Target, a bacterial Dabb family protein: MAIRHVFLWNVTPDADPVFVLNRLNELPDTIPGALSWTSGAHQGEEGNSGALWQYALVADYPSMEALEAYSDHPFHQQVVEELLPFFADRAVCDFALGEAEASN

Starting binder, a nanobody of 125 residues: QVQLVESGGGSVQAGGSLRLSCAASGSASWVDLYGWFRQAPGKEREGVAALATGSGSTYYADSVKGRFTVSLDNAKNTVYLQMNSLKPEDTALYYCAARFMPVSIKLEPSKYFYWGQGTQVTVSA

Predicted complex (target, then binder):
């Protein structure tokens, strides 16, 4: 069953947000398995009940096992450790897609 | 980077209790999963308990369910293992471990990135 991985983040005031976004977008170039990968900056004025989320990426994987392989990849660990000082906050929501989306 | 320091180990008679502590420092506020592991002499390191910091979800090895409780004090970045009804079989070196960004709760040692040096627990019959 395909999984949609949603990752939201804010950067610290002194961080270069373009560097952070570009570095995260290198993940699918090195780590195989994503069916799709889309990212960008928040548009508009609506926020959640707390702080606004400044950036998002959305990536689809063919299974939870594929998403786990991505998360466990050494390059994923490297990028996460490099970027931690620049994150002010982050959130994740992973959810199952229907069977039709898993049948490429 | 995360540094982990365990404490609270010691000797106790069977049926007794101990509370282990694991103080996290460095990038500790970003830890998403803490795990407790143990290794008895001549055995492989095995998972005991895990706690996801975001949801508060916990998971326990079958051998410790109902006897051990993992908990977190976010203000102190300190994770605890309350061990009750201890048995001689619980004698081991106990390790705290941590990881960022897990997909699921895991008790496999290979899935954790940061490790403490361990604290000894000895349970006499």
């Amino acid at each position: 069953m395909a999984i949609r991985h949603v990752f939201l983040w804010n950067v610290t005031p002194d961080a270069d947000p373009v560097f952070v976004l570009n570095r995260l977008n290198e993940l699918p170039d090195t780590i195989p398995g994503a069916l799709s990968w889309t990212s960008g900056a928040h548009q508009g004025e609506e926020g959640n009940s707390g702080a606004l989320w400044q950036y998002a990426l959305v990536a689809d994987y063919p299974s939870m096992e594929a998403l786990e392989a991505y998360s466990d990849h050494p390059f994923h660990q490297q990028v996460v450790e490099e970027l931690l000082p620049f994150f002010a906050d982050r959130a994740v929501c992973d959810f199952a897609l229907g069977e039709a989306e898993a049948s490429n | 980077q995360v540094q982990l320091v365990e404490s609270g180990g010691g000797s106790v008679q069977a049926g007794g209790s101990l509370r282990l502590s694991c103080a996290a420092s460095g990038s500790a506020s970003w830890v998403d999963l803490y795990g407790w592991f143990r290794q008895a002499p001549g055995k492989e390191r095995e998972g005991v308990a895990a706690l996801a910091t975001g949801s508060g979800s916990t998971y326990y090895a079958d051998s410790v369910k109902g006897r051990f409780t993992v908990s977190l004090d976010n203000a102190k970045n300190t994770v605890y293992l309350q061990m009750n009804s201890l048995k001689p079989e619980d004698t081991a070196l106990y390790y705290c471990a941590a990881r960022f960004m897990p997909v699921s709760i895991k008790l496999e040692p290979s899935k954790y990135f940061y490790w403490g040096q361990g604290t000894q627990v000895t349970v006499s019959a």

The site combined a helical stretch of the target, from Leu67 to Leu84, with loop residue Phe87 and strand residues including Phe7 and Arg90. It offered acidic side chains at Glu68, Asp72 and Glu81, and a hydrophobic patch formed by Phe7, Val80, Leu84 and Phe87. The binder's CDR3 lay along the helical stretch, while its CDR1 reached the region around Arg90. Numbering runs sequentially along each chain and follows no antibody scheme. All structures and binding outcomes here were computed, and none was measured in an experiment.

The first mutant carried p.Phe113Ile in CDR3, where the phenylalanine rested against the target's Gln77. Its predicted affinity was essentially unaltered. Isoleucine kept the contact, suggesting that an aromatic ring was not essential for it. The starting binder remained the best design so far.

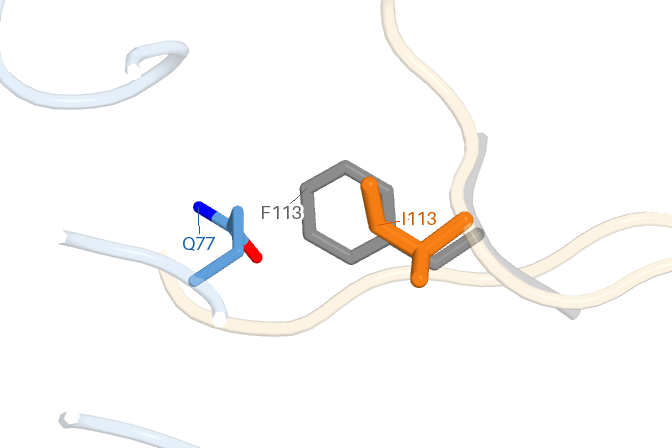
The p.Phe113Ile replacement beside the target's Gln77, with the old side chain in gray, the new one in orange and target residues in blue. These views use one predicted model apiece and draw its polar contacts as dashes; a bond that most other predictions lack is treated as absent in the text.

The next mutant combined p.Asp32Tyr in CDR1 with p.Phe100Trp and p.Ser104Asn in CDR3. Asp32 had formed a salt bridge with the target's Arg90, Phe100 had touched Val80 and Leu84, and Ser104 had hydrogen-bonded to Glu68. The combination was predicted to be highly detrimental and was dropped. No reliable binding geometry emerged, so the new contacts could not be read. Losing a charge pair and enlarging interface side chains were both plausible causes.

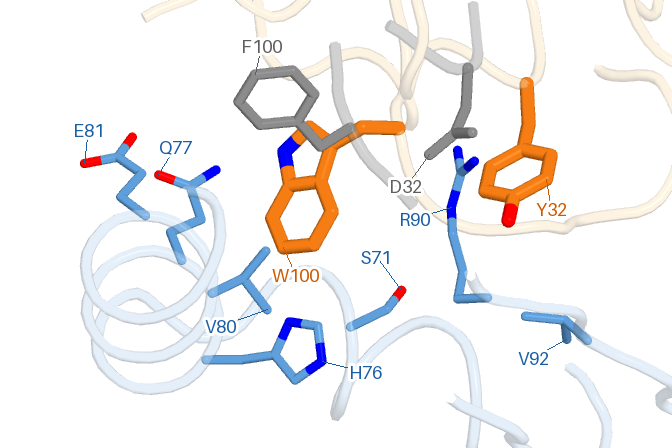
The p.Phe100Trp and p.Asp32Tyr replacements, with target residues including Val80, Glu81 and Arg90.

The replacement p.Ser104Tyr changed only the serine that hydrogen-bonded to the target's Glu68. Put simply, it was expected to make the binder stick far less tightly, and it was discarded. The complex could not be modelled with confidence. Tyrosine also has a hydroxyl, but holds it much farther from the backbone, probably too far to stand in for serine.

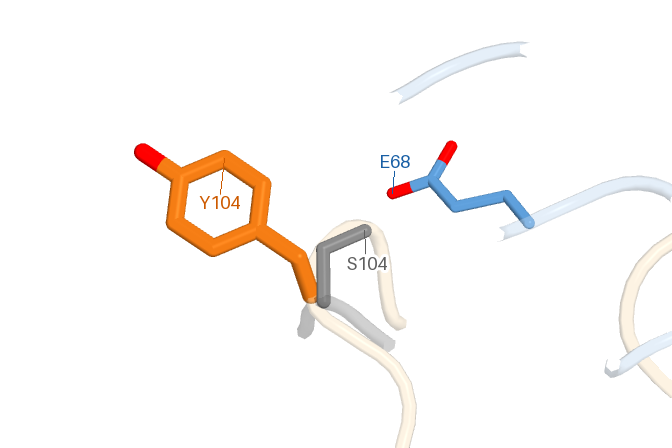
The p.Ser104Tyr replacement near the target's Glu68.

Near the end of CDR3, p.Tyr114His replaced a tyrosine that hydrogen-bonded to the target's Glu81. This mutant's predicted engagement with the target intensified, making it the best design so far. Yet histidine only grazed Glu81, and the binder's Trp30 lost contact with Ala88 and Asp89. These contacts did not explain the gain.

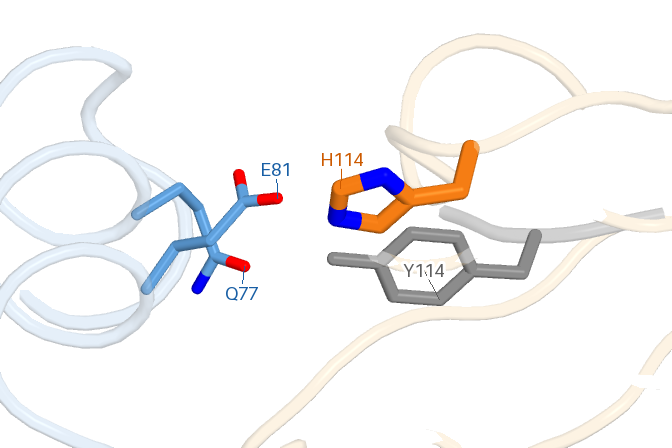
The p.Tyr114His replacement with the target's Gln77 and Glu81.

On that background, p.Lys111Ser shortened a CDR3 lysine that lay against the target's Asp72 and formed a salt bridge with it. The mutant was predicted to bind about as well and was not adopted. Serine scarcely reached Asp72, while the binder's Trp30 lost its backbone hydrogen bond to Arg90 and Val103 left Met64. The salt bridge seemed dispensable, perhaps because the binder's Arg99 also paired with Asp72.

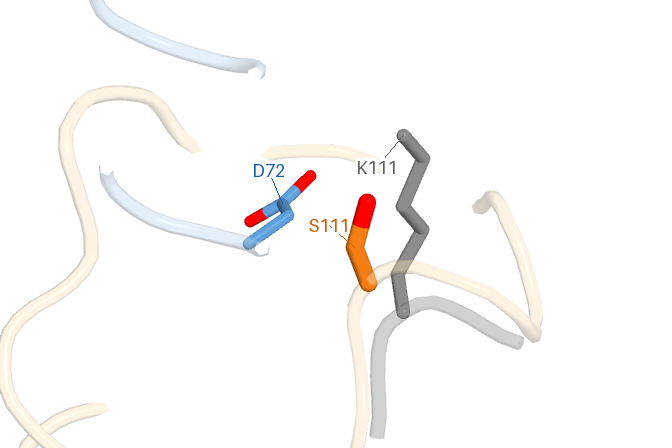
The p.Lys111Ser replacement beside the target's Asp72.

Another mutant joined p.Met101Phe and p.Pro102Ala with p.Lys111Ser, all in CDR3. Met101 had touched the target's Phe7 and Val80 and made a backbone hydrogen bond to Ser71, Pro102 had brushed Ser71, and Lys111 had paired with Asp72. Introduced together, they gave a greatly improved predicted affinity, and all were carried forward. Phe101 kept the methionine's contacts and added Leu84 and Phe87, whereas Ala102 and Ser111 made no consistent contact. A broad ring filling the hydrophobic patch was an attractive explanation, although the phenylalanine was not introduced separately.

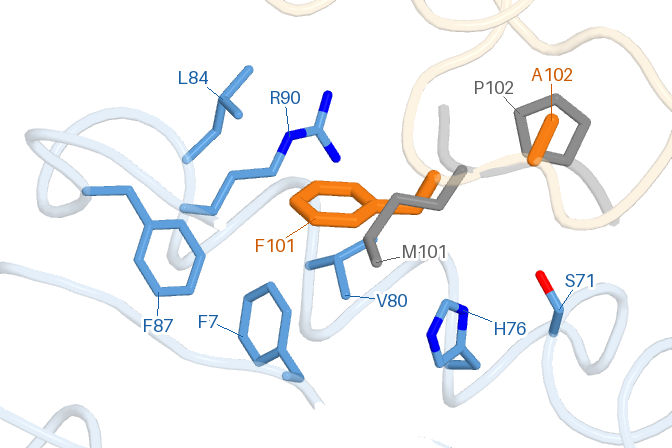
The p.Met101Phe and p.Pro102Ala replacements, with target residues including Phe7, Ser71, Val80, Leu84 and Phe87.

Next, p.Val103Phe enlarged a CDR3 valine that sat against the target's Leu67, Glu68 and Ser71. Predicted affinity was severely compromised, so valine stayed. The ring kept Leu67 and Glu68 and reached Met64, but lost Ser71. It may have been too bulky to let the loop settle against the helix.

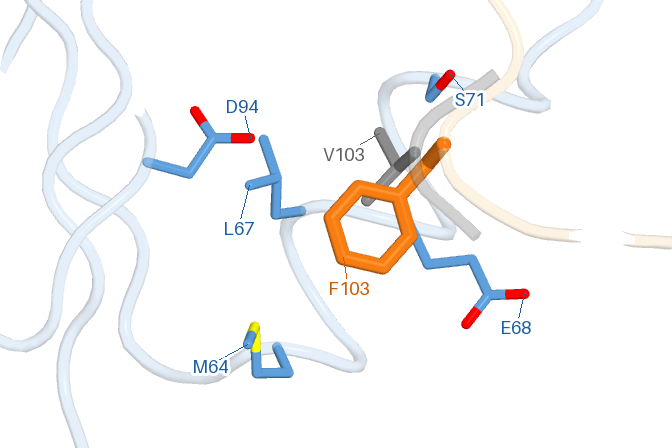
The p.Val103Phe replacement among the target's Met64, Leu67, Glu68 and Ser71.

The following mutant paired p.Ser27Arg in CDR1 with p.Phe101Ile. Ser27 had only skimmed the target's Leu84, while Phe101 had covered the hydrophobic patch and bonded to Ser71 through its backbone. Relative to the best design so far, the pair was predicted to be detrimental and was set aside. Arg27 gained hydrogen bonds to the backbone of Leu84 and Phe87, but Ile101 touched only His76 and Val80, and the binder's Lys106 lost its salt bridge to Glu68. Poorer filling of the patch may have outweighed the new bonds.

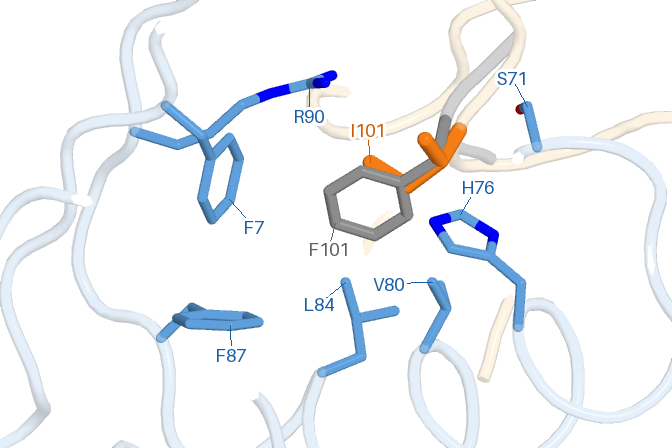
The p.Phe101Ile replacement, with target residues including Phe7, His76, Val80, Leu84 and Phe87.

The single replacement p.Phe101Asn put a small polar side chain where the ring had met the target's Phe7, Val80, Leu84 and Phe87. In the prediction, this binder held on much less tightly, and it was not kept. Asparagine preserved the backbone hydrogen bond to Ser71, but its other contacts shrank to His76 and Val80. The backbone bond apparently could not compensate for leaving much of the hydrophobic patch unfilled.

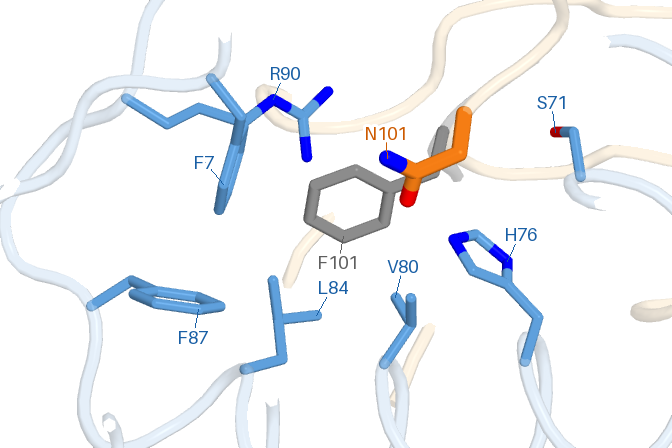
The p.Phe101Asn replacement, with target residues including Phe7, Ser71, His76 and Val80.

A further mutant combined p.Phe100Tyr, p.Phe101Leu and p.Ser104Gly. At this stage Phe100 touched the target's Glu81 and Leu84, Phe101 occupied the patch, and Ser104 bonded to Glu68. Modelled engagement faded sharply, and the mutant was dropped. Tyr100 added contact with Val80, but Leu101 met Val80 and Arg90 while missing Phe7, Leu84 and Phe87, and Gly104 had no hydroxyl to offer Glu68. Either loss could have mattered.

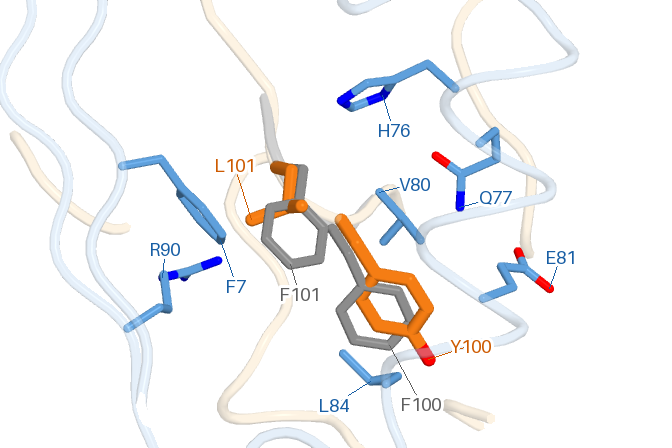
The p.Phe101Leu and p.Phe100Tyr replacements, with target residues including Phe7, Val80, Glu81, Leu84 and Arg90.

Then came p.Arg99Lys with p.Glu108Thr, both in CDR3. Arg99 had hydrogen-bonded to the backbone and side chain of the target's Ser71 and formed a salt bridge with Asp72, while Glu108 had no lasting contact. The mutant was predicted to bind better and became the best design so far. Lys99 kept those interactions and also touched Gln77, to which the binder's Phe100 gained a backbone hydrogen bond. Thr108 stayed clear of the target. Lysine may have fitted more neatly, or removing a negative charge may have helped near an acidic surface; the mutant could not separate these effects.

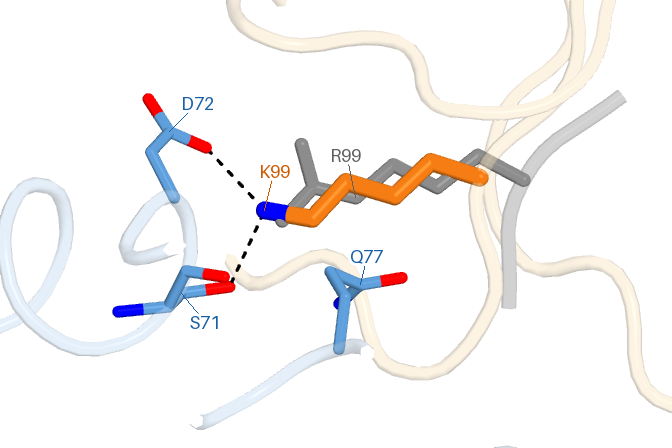
The p.Arg99Lys replacement with the target's Ser71, Asp72 and Gln77.

The replacements p.Phe100Val and p.Ser104Tyr followed together. Phe100 had touched the target's Glu81 and Leu84 and bonded to Gln77 through its backbone, and Ser104 had bonded to Glu68. They gave a computed affinity that was heavily compromised, and neither was retained. Val100 kept Gln77 and Leu84 but lost Glu81, while Tyr104 leaned on Met64 and Glu68 without the hydrogen bond. Given its earlier result alone, the tyrosine was a likely contributor, leaving valine's effect uncertain.

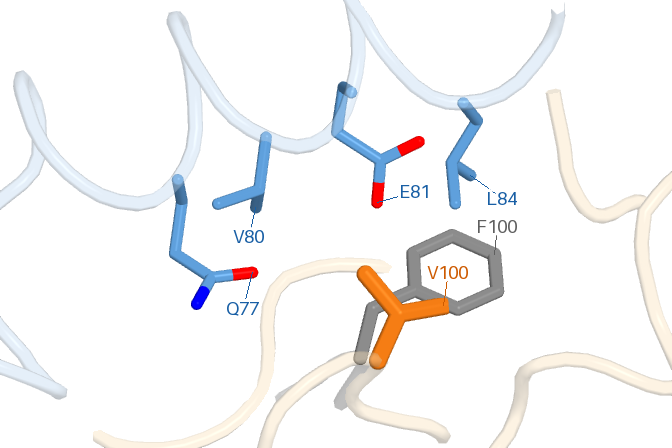
The p.Phe100Val replacement with the target's Gln77, Val80, Glu81 and Leu84.

With p.Ala102Thr, a CDR3 alanine in only glancing contact with the target's Ser71 gained a hydroxyl and a branch. Predicted affinity was about the same, and alanine stayed. Threonine made equally little contact, suggesting that this side chain contributed little directly.

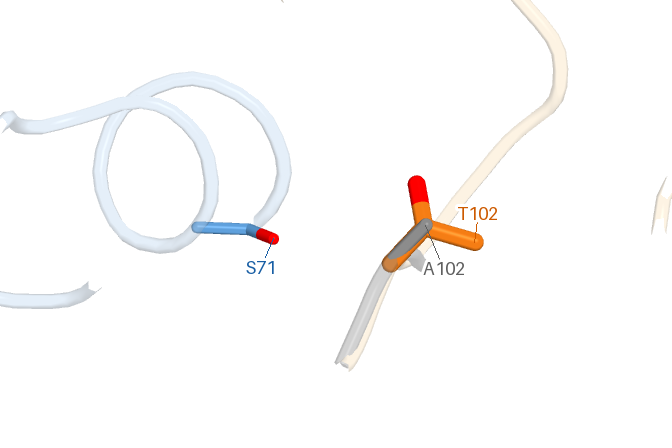
The p.Ala102Thr replacement near the target's Ser71.

Another mutant carried p.Lys99Leu and p.Phe113His. Lys99 had engaged the target's Ser71, Asp72 and Gln77, and Phe113 had lain against Asp72 and Gln77. The pair was likely detrimental according to the prediction, and it was rejected. Leu99 merely brushed Gln77, and His113 kept only Gln77. Hydrogen bonds from the binder's Phe100 to Gln77 and Ser111 to Asp72 also disappeared. Removing the lysine's amine plausibly loosened this polar network, though histidine may have contributed.

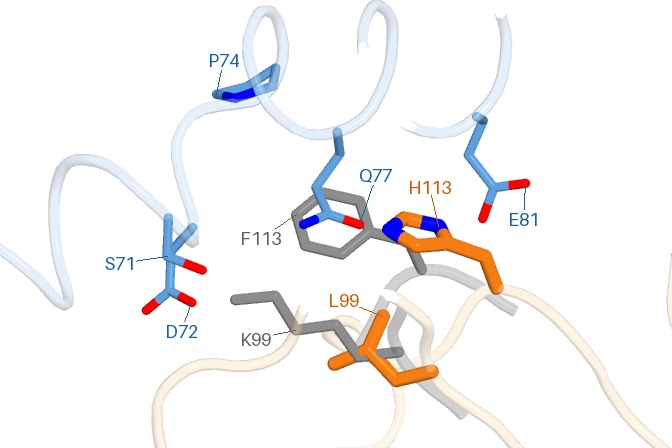
The p.Lys99Leu and p.Phe113His replacements, with target residues including Ser71, Asp72 and Gln77.

On its own, p.Lys99Met exchanged the lysine bonded to the target's Ser71 and Asp72 for an uncharged side chain of similar shape. This was predicted to make the binder stick far less tightly, so lysine stayed. Methionine still touched Gln77 but made neither the hydrogen bonds nor the salt bridge. Since arginine and lysine both supplied these, the position appeared to need a positively charged hydrogen-bond donor.

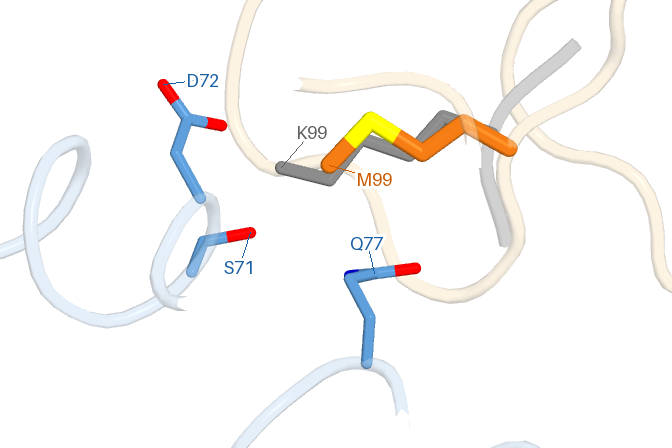
The p.Lys99Met replacement with the target's Ser71, Asp72 and Gln77.

The replacement p.Phe100Leu removed the ring that touched the target's Glu81 and Leu84, at a residue whose backbone bonded to Gln77. Predicted engagement strengthened, and this mutant became the best design so far. Leucine kept the Gln77 bond and the Glu81 contact but gave up Leu84. No new contact accounted for the gain, although a less bulky side chain may have sat more comfortably beside the binder's Phe101.

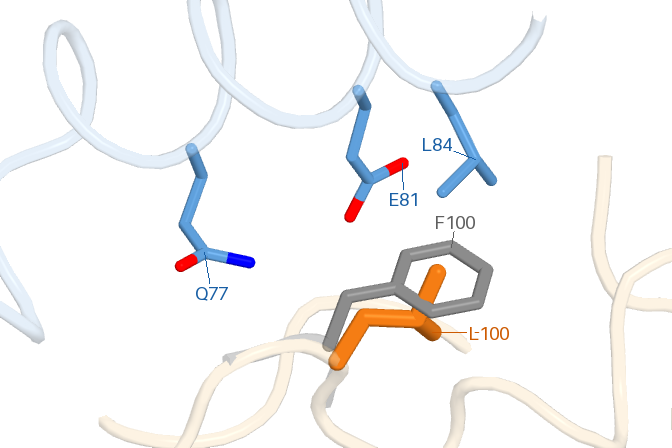
The p.Phe100Leu replacement with the target's Gln77, Glu81 and Leu84.

The next mutant combined p.Trp30Phe in CDR1 with p.Ser111Lys. Trp30 had lain across the target's Leu84, Phe87, Asp89 and Arg90, with a backbone hydrogen bond to Arg90, and Ser111 had bonded to Asp72. The mutant was predicted to bind much worse and was discarded. Phe30 kept the same partners and Lys111 restored a salt bridge to Asp72, but the binder's Lys106 and Phe113 lost their hold on Asp72, and Leu100 lost its bond to Gln77. The smaller ring may have covered less surface, or the lysine may have displaced its neighbors.

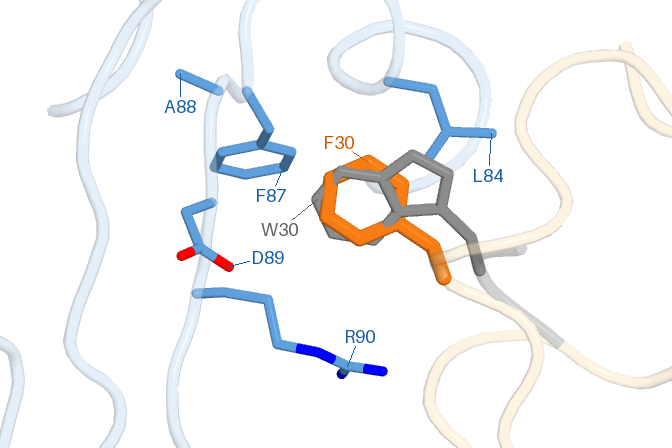
The p.Trp30Phe replacement with the target's Leu84, Phe87, Ala88, Asp89 and Arg90.

The replacement p.Phe113Pro altered the residue resting against the target's Asp72 and Gln77. It gave a lower predicted affinity and was not adopted. Proline hardly reached Gln77, and the binder lost hydrogen bonds from Lys99 to Ser71 and from Leu100 to Gln77. Because isoleucine had been tolerated in the starting binder, proline's short reach or constrained backbone seemed a likelier cause than the loss of aromaticity.

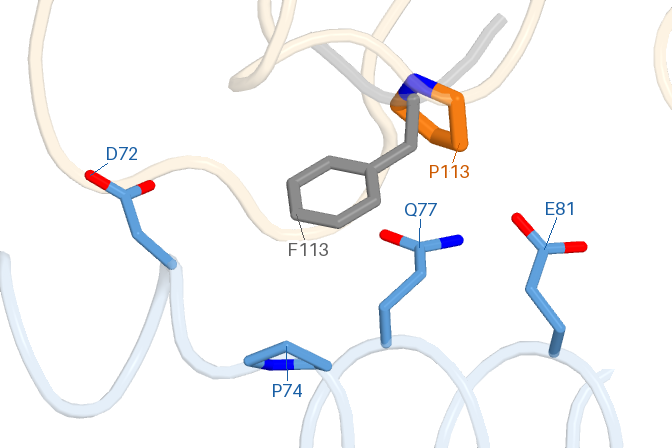
The p.Phe113Pro replacement with the target's Asp72, Pro74, Gln77 and Glu81.

The best design overall carried p.Arg99Lys, p.Phe100Leu, p.Met101Phe, p.Pro102Ala, p.Glu108Thr, p.Lys111Ser and p.Tyr114His. It was predicted to bind far better than the starting binder, with a confidently modelled interface.

Final binder: QVQLVESGGGSVQAGGSLRLSCAASGSASWVDLYGWFRQAPGKEREGVAALATGSGSTYYADSVKGRFTVSLDNAKNTVYLQMNSLKPEDTALYYCAAKLFAVSIKLTPSSYFHWGQGTQVTVSA

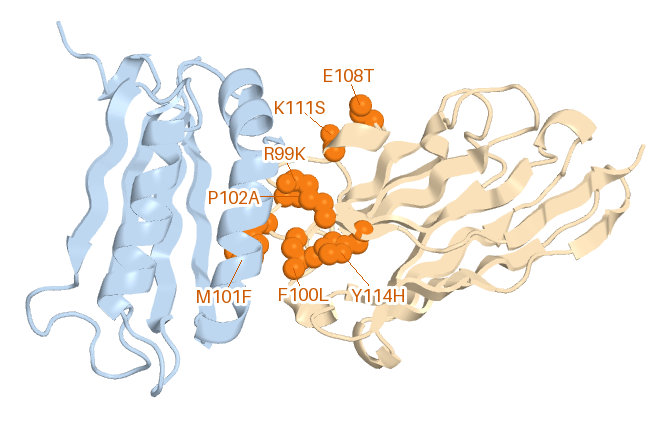
The whole final complex, with the target in pale blue, the binder in pale orange and the side chains that differ from the start as orange spheres.

For this target, the predictions favored an aromatic ring at binder position 101, spanning the hydrophobic patch of Phe7, Val80, Leu84 and Phe87, and a positive hydrogen-bond donor at 99, facing Ser71 and Asp72. They favored compact side chains against the helix: valine at 103, and serine at 104 to bond with Glu68. Leucine was preferred to phenylalanine at 100, and histidine to tyrosine at 114, where it hydrogen-bonded to Glu81 in the final model. Phenylalanine or isoleucine served at 113, and alanine or threonine at 102.

The favored design also retained the binder's Trp30 and Asp32 against the target's Arg90, and Lys106 between Glu68 and Asp72, though none was tested alone. The predictions argued against smaller or polar residues at 101, uncharged ones at 99, aromatic bulk at 103 or 104, and proline at 113.